# Designing a minibinder for a WXG100 protein

The target is a WXG100 family type VII secretion target from Bacillales.

Target sequence: MMDDKKISQYLNDIQNLSAAESELDTFIGSLREAQLKYRDSIEQLYSWKAGEAKERASQWSADFFLELSKKIHRLEDKRYDIIQTRKRLDSLMRAEINSGPKW

Starting binder sequence: SSAMEQAIQNMKSLLEELEEMEEDGEGMSEEEKEKLKKAKDKLLDALIELMPTVKDIDETLASLDGKLDYNSGFKKGKQ

Backbone model:
């Protein structure tokens, strides 16, 4: 009854953000799973001969783990932003539904 | 992305070093060679799984920024 085009646009934008959130959750989950496999492979590496190779592997693995963790944190920050934007759009849509003249 | 590319190159260099140690073999028992092979194979498997996903991170961040920017007009409209 109210501005149906405006409400439909809010609903479409909310649905698009929900799809992006779902895809991002899957992507972050895949990265975390791969990061755990990487950690396990490095721990296997430490189980063999000590020395310069182990120390170099430890340093390089820490660097890679740190850089990957930074990227994962940025993705998690974007996930939060998507959720907050969806909530704001939901609030705007509810305000639009409630603002129309009754009579 | 440059820092992540350098980290990837460091891991590739580690794999090359492990392969050189495996090929040299001098002074290593058969048990040590088997442990080295297992460690190398596990690291290689992990990197193969990670590489496509890691290469996509920056592209994914850019796509998400585009979706958030598109909806920024709603944020300004909220003001």
């Amino acid at each position: 009854m109210m501005d149906d085009k405006k409400i439909s646009q809010y609903l479409n934008d909310i649905q698009n953000l929900s799809a992006a959130e779902s895809e991002l959750d899957t992507f972050i989950g895949s990265l975390r799973e791969a990061q755990l496999k990487y950690r396990d492979s490095i721990e296997q590496l430490y189980s063999w001969k000590a020395g310069e190779a182990k120390e170099r592997a430890s340093q390089w693995s820490a660097d890679f783990f740190l850089e990957l963790s930074k990227k994962i944190h940025r993705l998690e920050d974007k996930r939060y932003d998507i959720i907050q934007t969806r909530k704001r759009l939901d609030s705007l849509m509810r305000a639009e539904i409630n603002s129309g003249p009754k009579w | 992305s440059s820092a992540m590319e350098q980290a990837i190159q460091n891991m590739k260099s580690l794999l090359e070093e492990l392969e050189e140690m495996e090929e040299d073999g001098e002074g290593m028992s058969e048990e040590e060679k088997e442990k080295l092979k297992k460690a190398k194979d596990k690291l290689l498997d992990a990197l193969i799984e990670l590489m496509p996903t890691v290469k996509d991170i920056d592209e994914t961040l850019a796509s998400l920024d585009g979706k958030l920017d598109y909806n920024s007009g709603f944020k300004k409209g909220k003001q």

Every structure and ranking here is computed rather than measured, so any statement about binding is a prediction.

## The W48 loop and the target's helical face

Problem: Round 1 makes E17->Q in the binder's first helix and K35->I in its second. How does this compare with the starting design, our initial template?

Solution: It ranks lower and is set aside. Binder E17 forms a salt bridge with target R56, and binder K35 rests against target W48. The changes remove both charges, but the variant has no reliably predicted pose, so neither can be singled out.

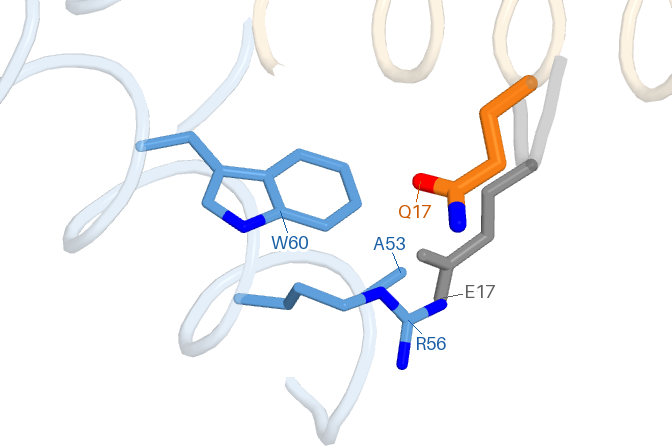
E17->Q near target A53, R56 and W60, with the old side chain gray, the new one orange and target residues blue. Here and below, any dashes link polar atoms that lie close in one sampled model; the description keeps to bonds found in a majority of the models.

Problem: Round 2 tries S72->P, late in the binder's second helix. What happens?

Solution: The design ranks lower, and serine stays. Neither residue keeps steady contact with the target, and a few contacts even appear elsewhere. Proline lacks the backbone NH that helices use for hydrogen bonding, so a disturbed helix is a plausible cause.

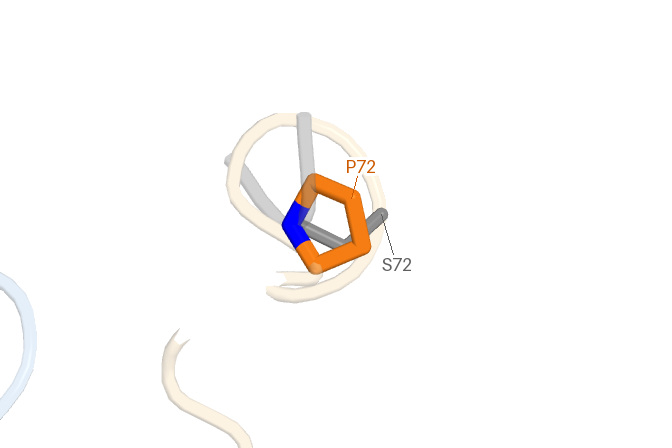
S72->P, with no target residue close enough to draw.

Problem: Round 3 combines L36->I and L43->F in the second helix. Where does it rank?

Solution: It ranks about level, and the template stands. Binder I36 meets target W48 as leucine does. Binder F43 keeps target Y38 and I42 and adds S41. Both sites remain hydrophobic, which may be why the pair is tolerated.

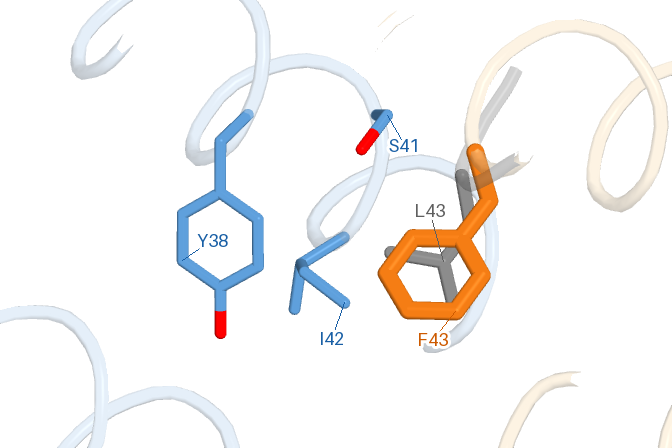
L43->F beside target Y38, S41 and I42.

Problem: Round 4 pairs L18->A in the first helix with E32->N. What is the result?

Solution: The pair ranks far lower and is dropped. Binder L18 lies against target L45 and W48, whereas binder E32 only grazes target K49. Losing leucine's hydrophobic bulk is the likelier cause, but the changes come together and the variant's pose is too uncertain to check.

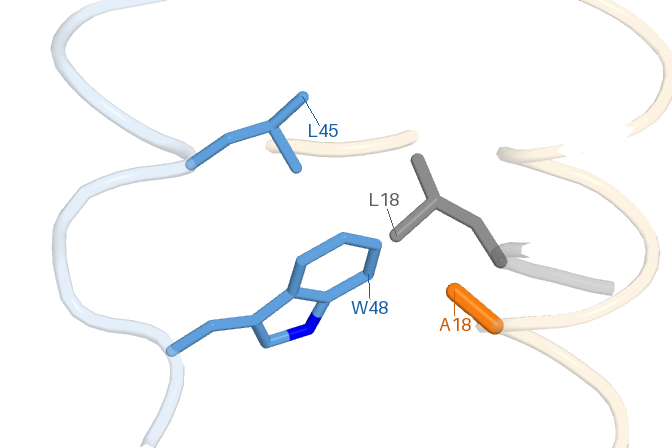
L18->A beside target L45 and W48.

Problem: Round 5 makes A3->L near the binder's N-terminus and K42->F in the second helix. How does it fare?

Solution: It ranks lower and is not kept. Binder position 3 still touches target E67. Binder F42 retains target S41 and Q44, adding a backbone hydrogen bond to S41. However, binder S13 loses target W60 and binder L43 loses target Y38. Both new hydrophobic side chains face polar partners, perhaps a poor return for disturbed aromatic contacts.

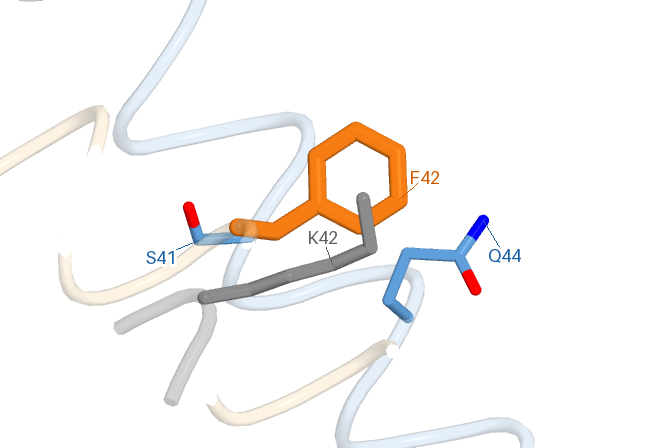
K42->F beside target S41 and Q44.

## Along the binder's second helix

Problem: Round 6 introduces I57->M and N71->L. How does the ranking respond?

Solution: The variant ranks lower, leaving the template unchanged. Binder I57 sits among target F27, L31, K71 and L75, and methionine loses L75. Binder L71 keeps asparagine's contact with target L89 and adds D13 and L17, while binder L64 and K67 lose target K78 and A20, respectively. Flexible methionine may fit less snugly, but either change could be responsible.

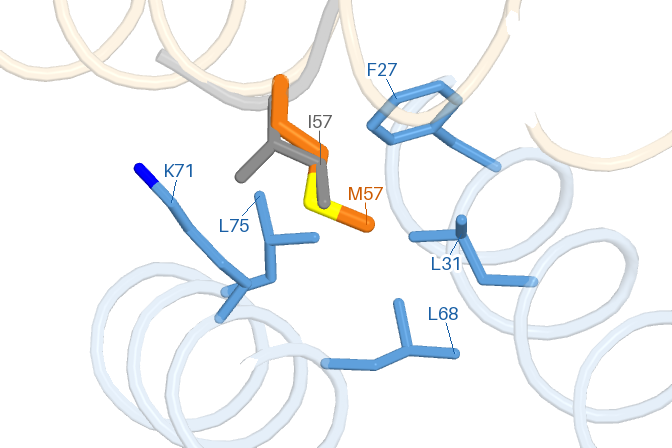
I57->M among target F27, L31, L68, K71 and L75.

Problem: Round 7 makes G77->R near the binder's C-terminus. What follows?

Solution: It ranks higher and becomes the template. Neither residue steadily touches the target, so the effect seems indirect; arginine favors a helix more than glycine does. Binder L47 and L50 gain target F64 and L68, respectively. Binder K67 trades target A20 for a salt bridge with E23, and binder D56 loses target F27.

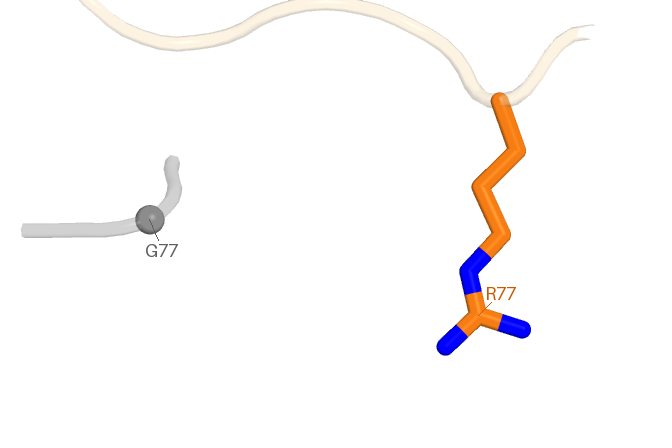
G77->R, with the old binder laid onto the new pose and no target residue close enough to draw.

Problem: Round 8 combines E26->D in the binder's loop with A46->Q in its second helix. How does it compare?

Solution: It ranks far lower and is discarded. Binder E26 has no steady partner, while binder A46 fits against target K37 and Y38. Glutamine may be too large there, though with no dependable pose an effect of the loop change cannot be excluded.

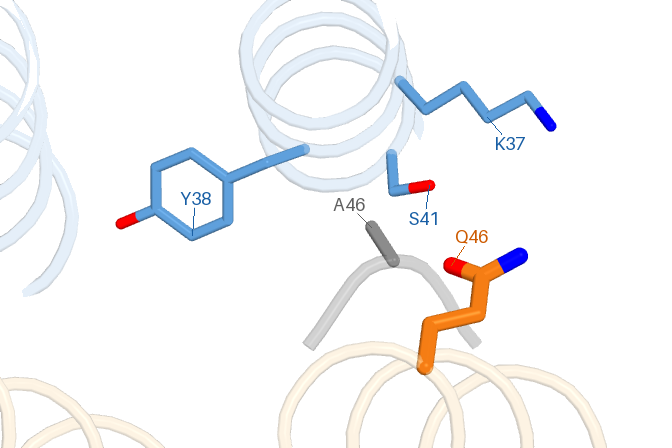
A46->Q beside target K37, Y38 and S41.

## The aromatic patch around W60

Problem: Round 9 makes M11->I and L14->F, both in the first helix. What is the outcome?

Solution: The design ranks far lower, so both original residues stay. Binder M11 reaches target Y38, W60 and F64, and binder L14 covers target A57 and W60. No trustworthy pose emerges for the variant. Both replacements are hydrophobic, which suggests that shape matters at one or both sites.

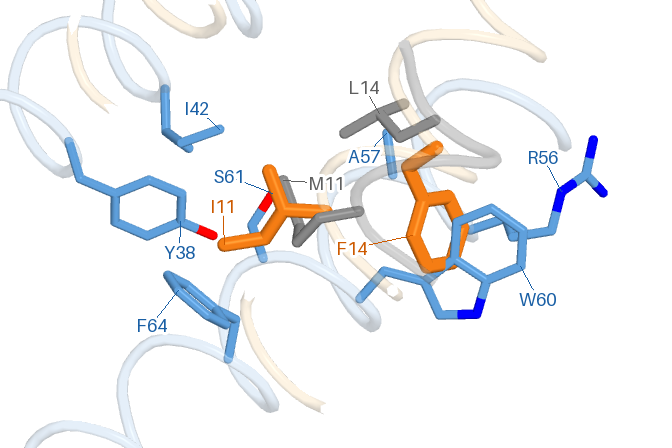
M11->I and L14->F laid onto the earlier design's pose, near target Y38, A57, W60 and F64.

## The binder's C-terminal stretch and the middle of its second helix

Problem: Round 10 tries N71->G alone. Where does it land?

Solution: It ranks lower and is not adopted. In the current template, binder N71 touches target D13, N16 and L17 and hydrogen-bonds to N16. Glycine holds none of these, and the backbone hydrogen bond from binder G73 to target D13 also disappears. Asparagine appears to help seat this end of the binder.

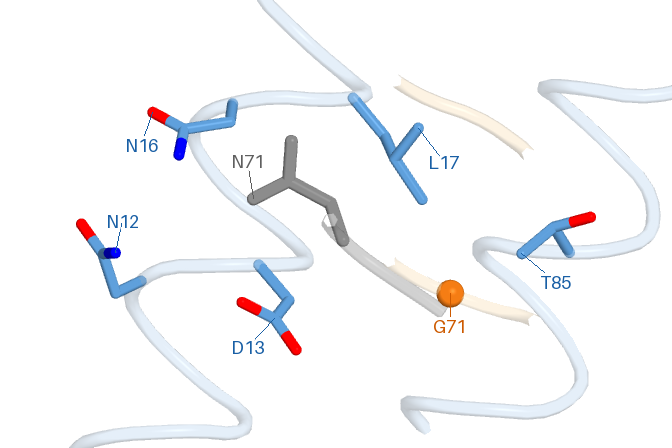
N71->G near target D13, N16 and L17.

Problem: Round 11 pairs L68->I with N71->R. What happens to the ranking?

Solution: The pair ranks lower, and the template stays. Binder L68 contacts target K78, D81, I82 and T85, but isoleucine retains only I82. Binder R71 finds no steady partner, and binder G73 again loses its bond to target D13. Binder F74 gains target Y10 and L89, apparently too little to compensate.

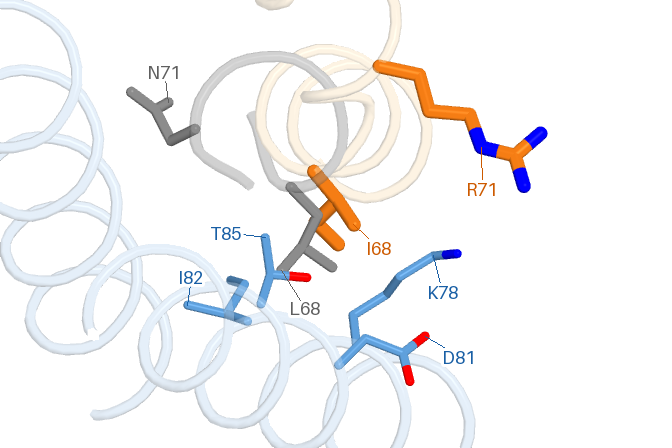
L68->I and N71->R near target K78, D81, I82 and T85, with the old binder laid onto the new pose.

Problem: Round 12 makes E49->I and V54->L, midway along the second helix. How do they fare?

Solution: Together they rank far lower and are dropped. Binder I49 touches target A34 and K37 but cannot form glutamate's salt bridge with K37. Binder V54 just brushes target L68, and leucine has no steady contact. Binder L43 also loses target I42, and binder L47 loses target Y38 and F64. Lost charge pairing and looser packing may both contribute.

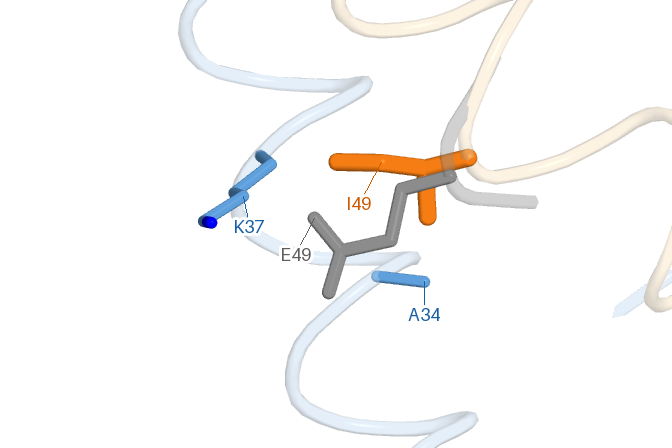
E49->I beside target A34 and K37.

Problem: Round 13 makes L61->A in the second helix. What is its effect?

Solution: It ranks far lower, so leucine remains. Binder L61 nestles among target R74, L75 and K78, whereas alanine scarcely reaches K78. Farther along, binder K67 loses its salt bridge with target E23, and binder N71 loses target N16. This lone change suggests that L61 is an anchor, filling space between a leucine and the hydrocarbon stems of basic residues.

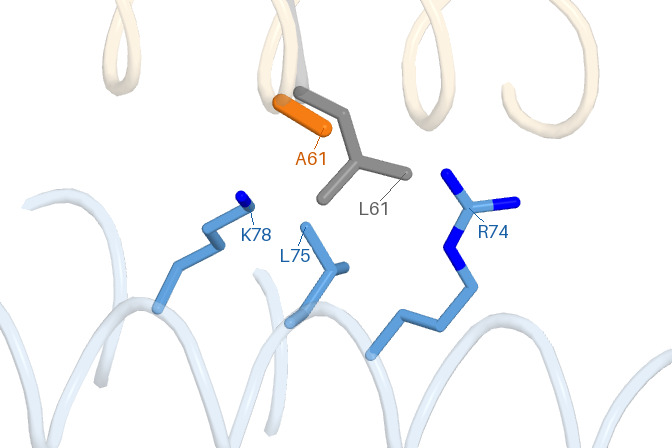
L61->A beside target R74, L75 and K78.

## Sites flanking the interface core

Problem: Round 14 combines K35->R and T60->V in the second helix. How does this compare?

Solution: The combination ranks higher and is the new template. Binder K35 has no steady contact at this stage, whereas arginine hydrogen-bonds to target S47. Binder V60 meets target F27 as threonine does, with a methyl replacing the hydroxyl, which should suit an aromatic ring. Either change could supply the gain.

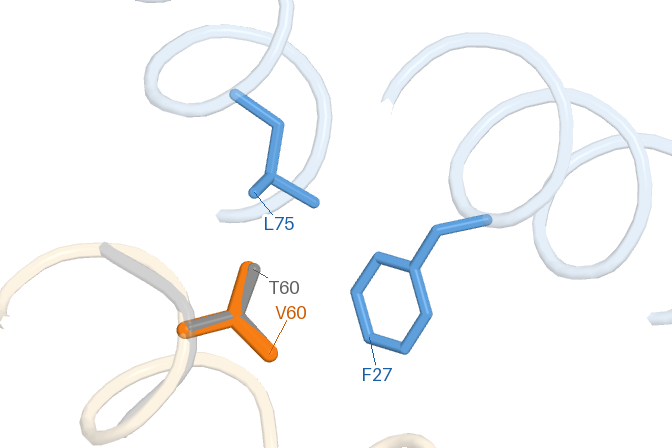
T60->V near target F27 and L75.

Problem: Round 15 makes E17->M in the first helix and K67->L in the second. What results?

Solution: The design ranks higher, and both changes carry forward. Binder position 17 exchanges its salt bridge with target R56 for packing against A53. Binder position 67 exchanges its salt bridge with target E23 for packing against L17. Binder Y70 gains a hydrogen bond to target Q9, while binder N71 loses its bond to target N16. Hydrophobic contact seems to outweigh the lost polar pairings, though the credit cannot be divided.

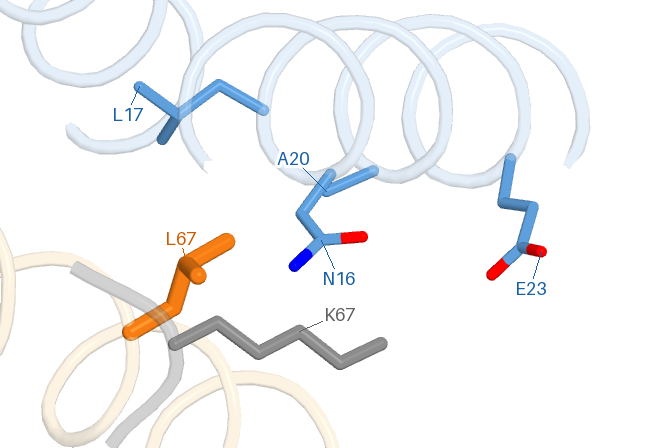
K67->L near target N16, L17, A20 and E23.

Problem: Round 16 pairs E49->I with L61->I in the second helix. Where does it rank?

Solution: It ranks lower and is set aside. Binder I49 touches target S30, E33 and A34 but loses K37 and its salt bridge. Binder I61 keeps target R74 and L75 but misses K78. Binder L43 and L47 lose packing, much as in round 12, which points toward their shared E49->I without isolating it.

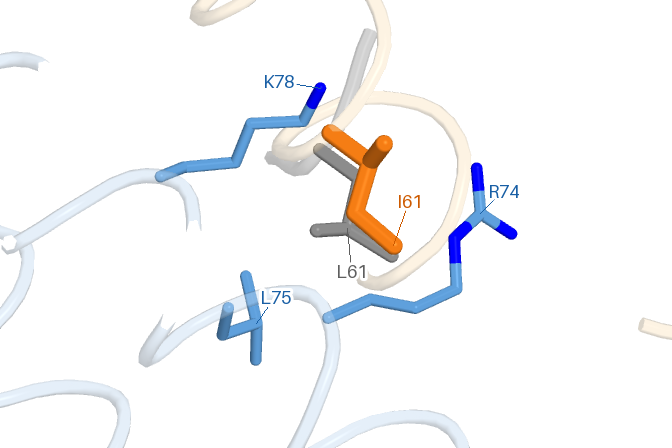
L61->I beside target R74, L75 and K78.

Problem: Round 17 tries F74->Y near the binder's C-terminus. What does it do?

Solution: The ranking is essentially unchanged, and phenylalanine stays. Neither ring holds a steady target contact, so the added hydroxyl probably has little to act on. Binder A46 loses target Y38 without an evident cost.

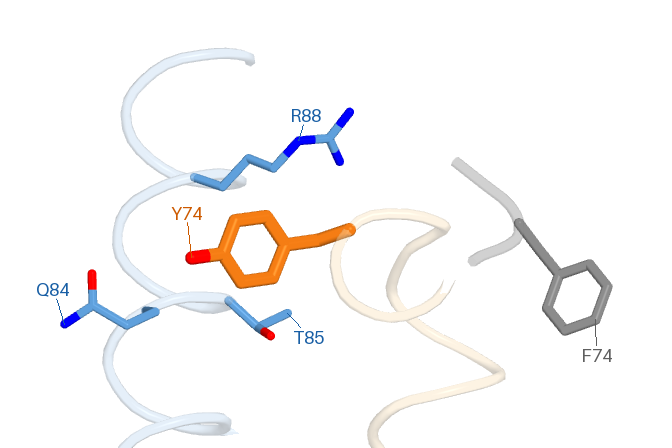
F74->Y near target Q84, T85 and R88, with the old binder laid onto the new pose.

## The first helix against W48 and W60

Problem: Round 18 makes L14->W and L18->Y. How does the design fare?

Solution: It ranks far lower and is not kept. Binder W14 retains target A57 and W60, adds L45 and A53, and hydrogen-bonds to the A53 backbone. Binder Y18 keeps target W48 and adds A53. Yet binder S13, M17 and M51 lose target W60, A53 and F64, respectively. The larger rings may make their contacts by displacing their neighbors.

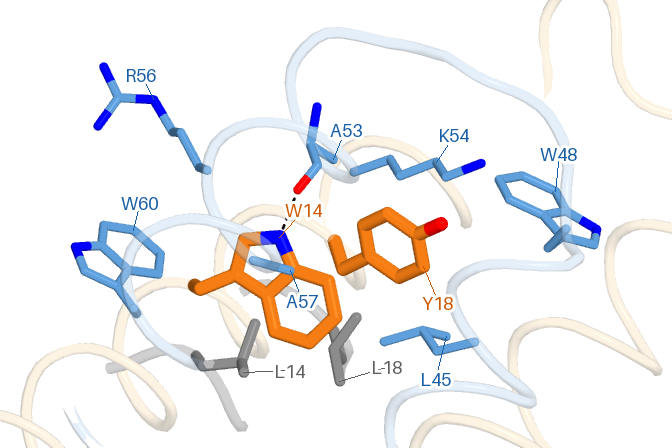
L14->W and L18->Y near target L45, W48, A53, A57 and W60.

Problem: Round 19 combines M11->F and L18->M. What is the outcome?

Solution: This variant ranks far lower, and the template holds. Binder F11 keeps target Y38 but loses W60 and F64, while binder M18 still meets target W48. In the second helix, binder A39, L43 and A46 lose target L45, Y38 and K37, respectively. A rigid ring may be unable to follow methionine's path between the aromatics, although the change at 18 could contribute.

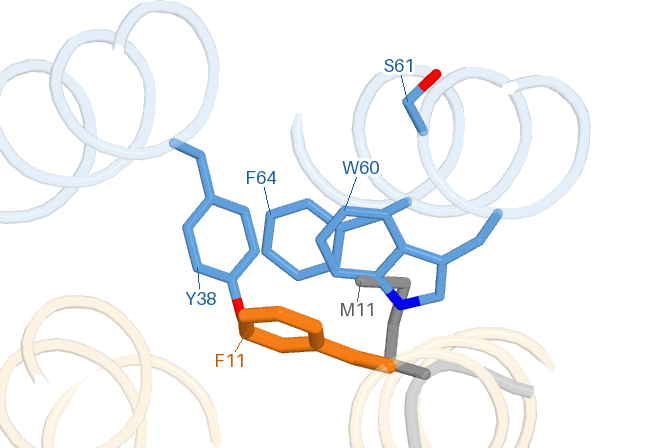
M11->F among target Y38, W60, S61 and F64.

## What this target wants

The best design comes from round 15. It carries E17->M, K35->R, T60->V, K67->L and G77->R, ranks far higher than the start, and has a confidently predicted interface.

Final binder sequence: SSAMEQAIQNMKSLLEMLEEMEEDGEGMSEEEKERLKKAKDKLLDALIELMPTVKDIDEVLASLDGLLDYNSGFKKRKQ

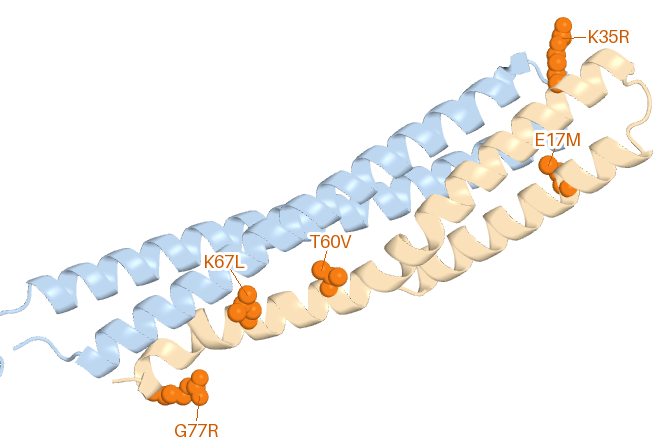
The final complex, with the target pale blue, the binder pale orange and side chains that differ from the start as orange spheres.

The predictions favor a long hydrophobic face of closely fitted side chains. In the binder's first helix, that means flexible M11 among target Y38, W60 and F64, L14 against target W60, and L18 against target W48. Every variant altering these positions ranks far lower, though each carries two changes.

In the second helix, they favor small A46 beside target Y38, I57 against target F27, L31 and L75, and L68 against target I82. The clearest evidence, from single changes, supports leucine at binder position 61, among target R74, L75 and K78, and asparagine over glycine at binder position 71.

Charge appears useful selectively. Binder E49, D58 and D65 pair with target K37, K71 and K78, respectively, although only E49 is probed. Hydrophobic residues at binder positions 17 and 67 are favored as a pair over salt bridges, as are R35 and V60 together, and R77 seems to help indirectly.

The predictions argue against proline at binder position 72, shrinking the leucine anchors, and placing large rings at binder positions 11, 14 and 18, where even added contacts can come with a poorer fit overall.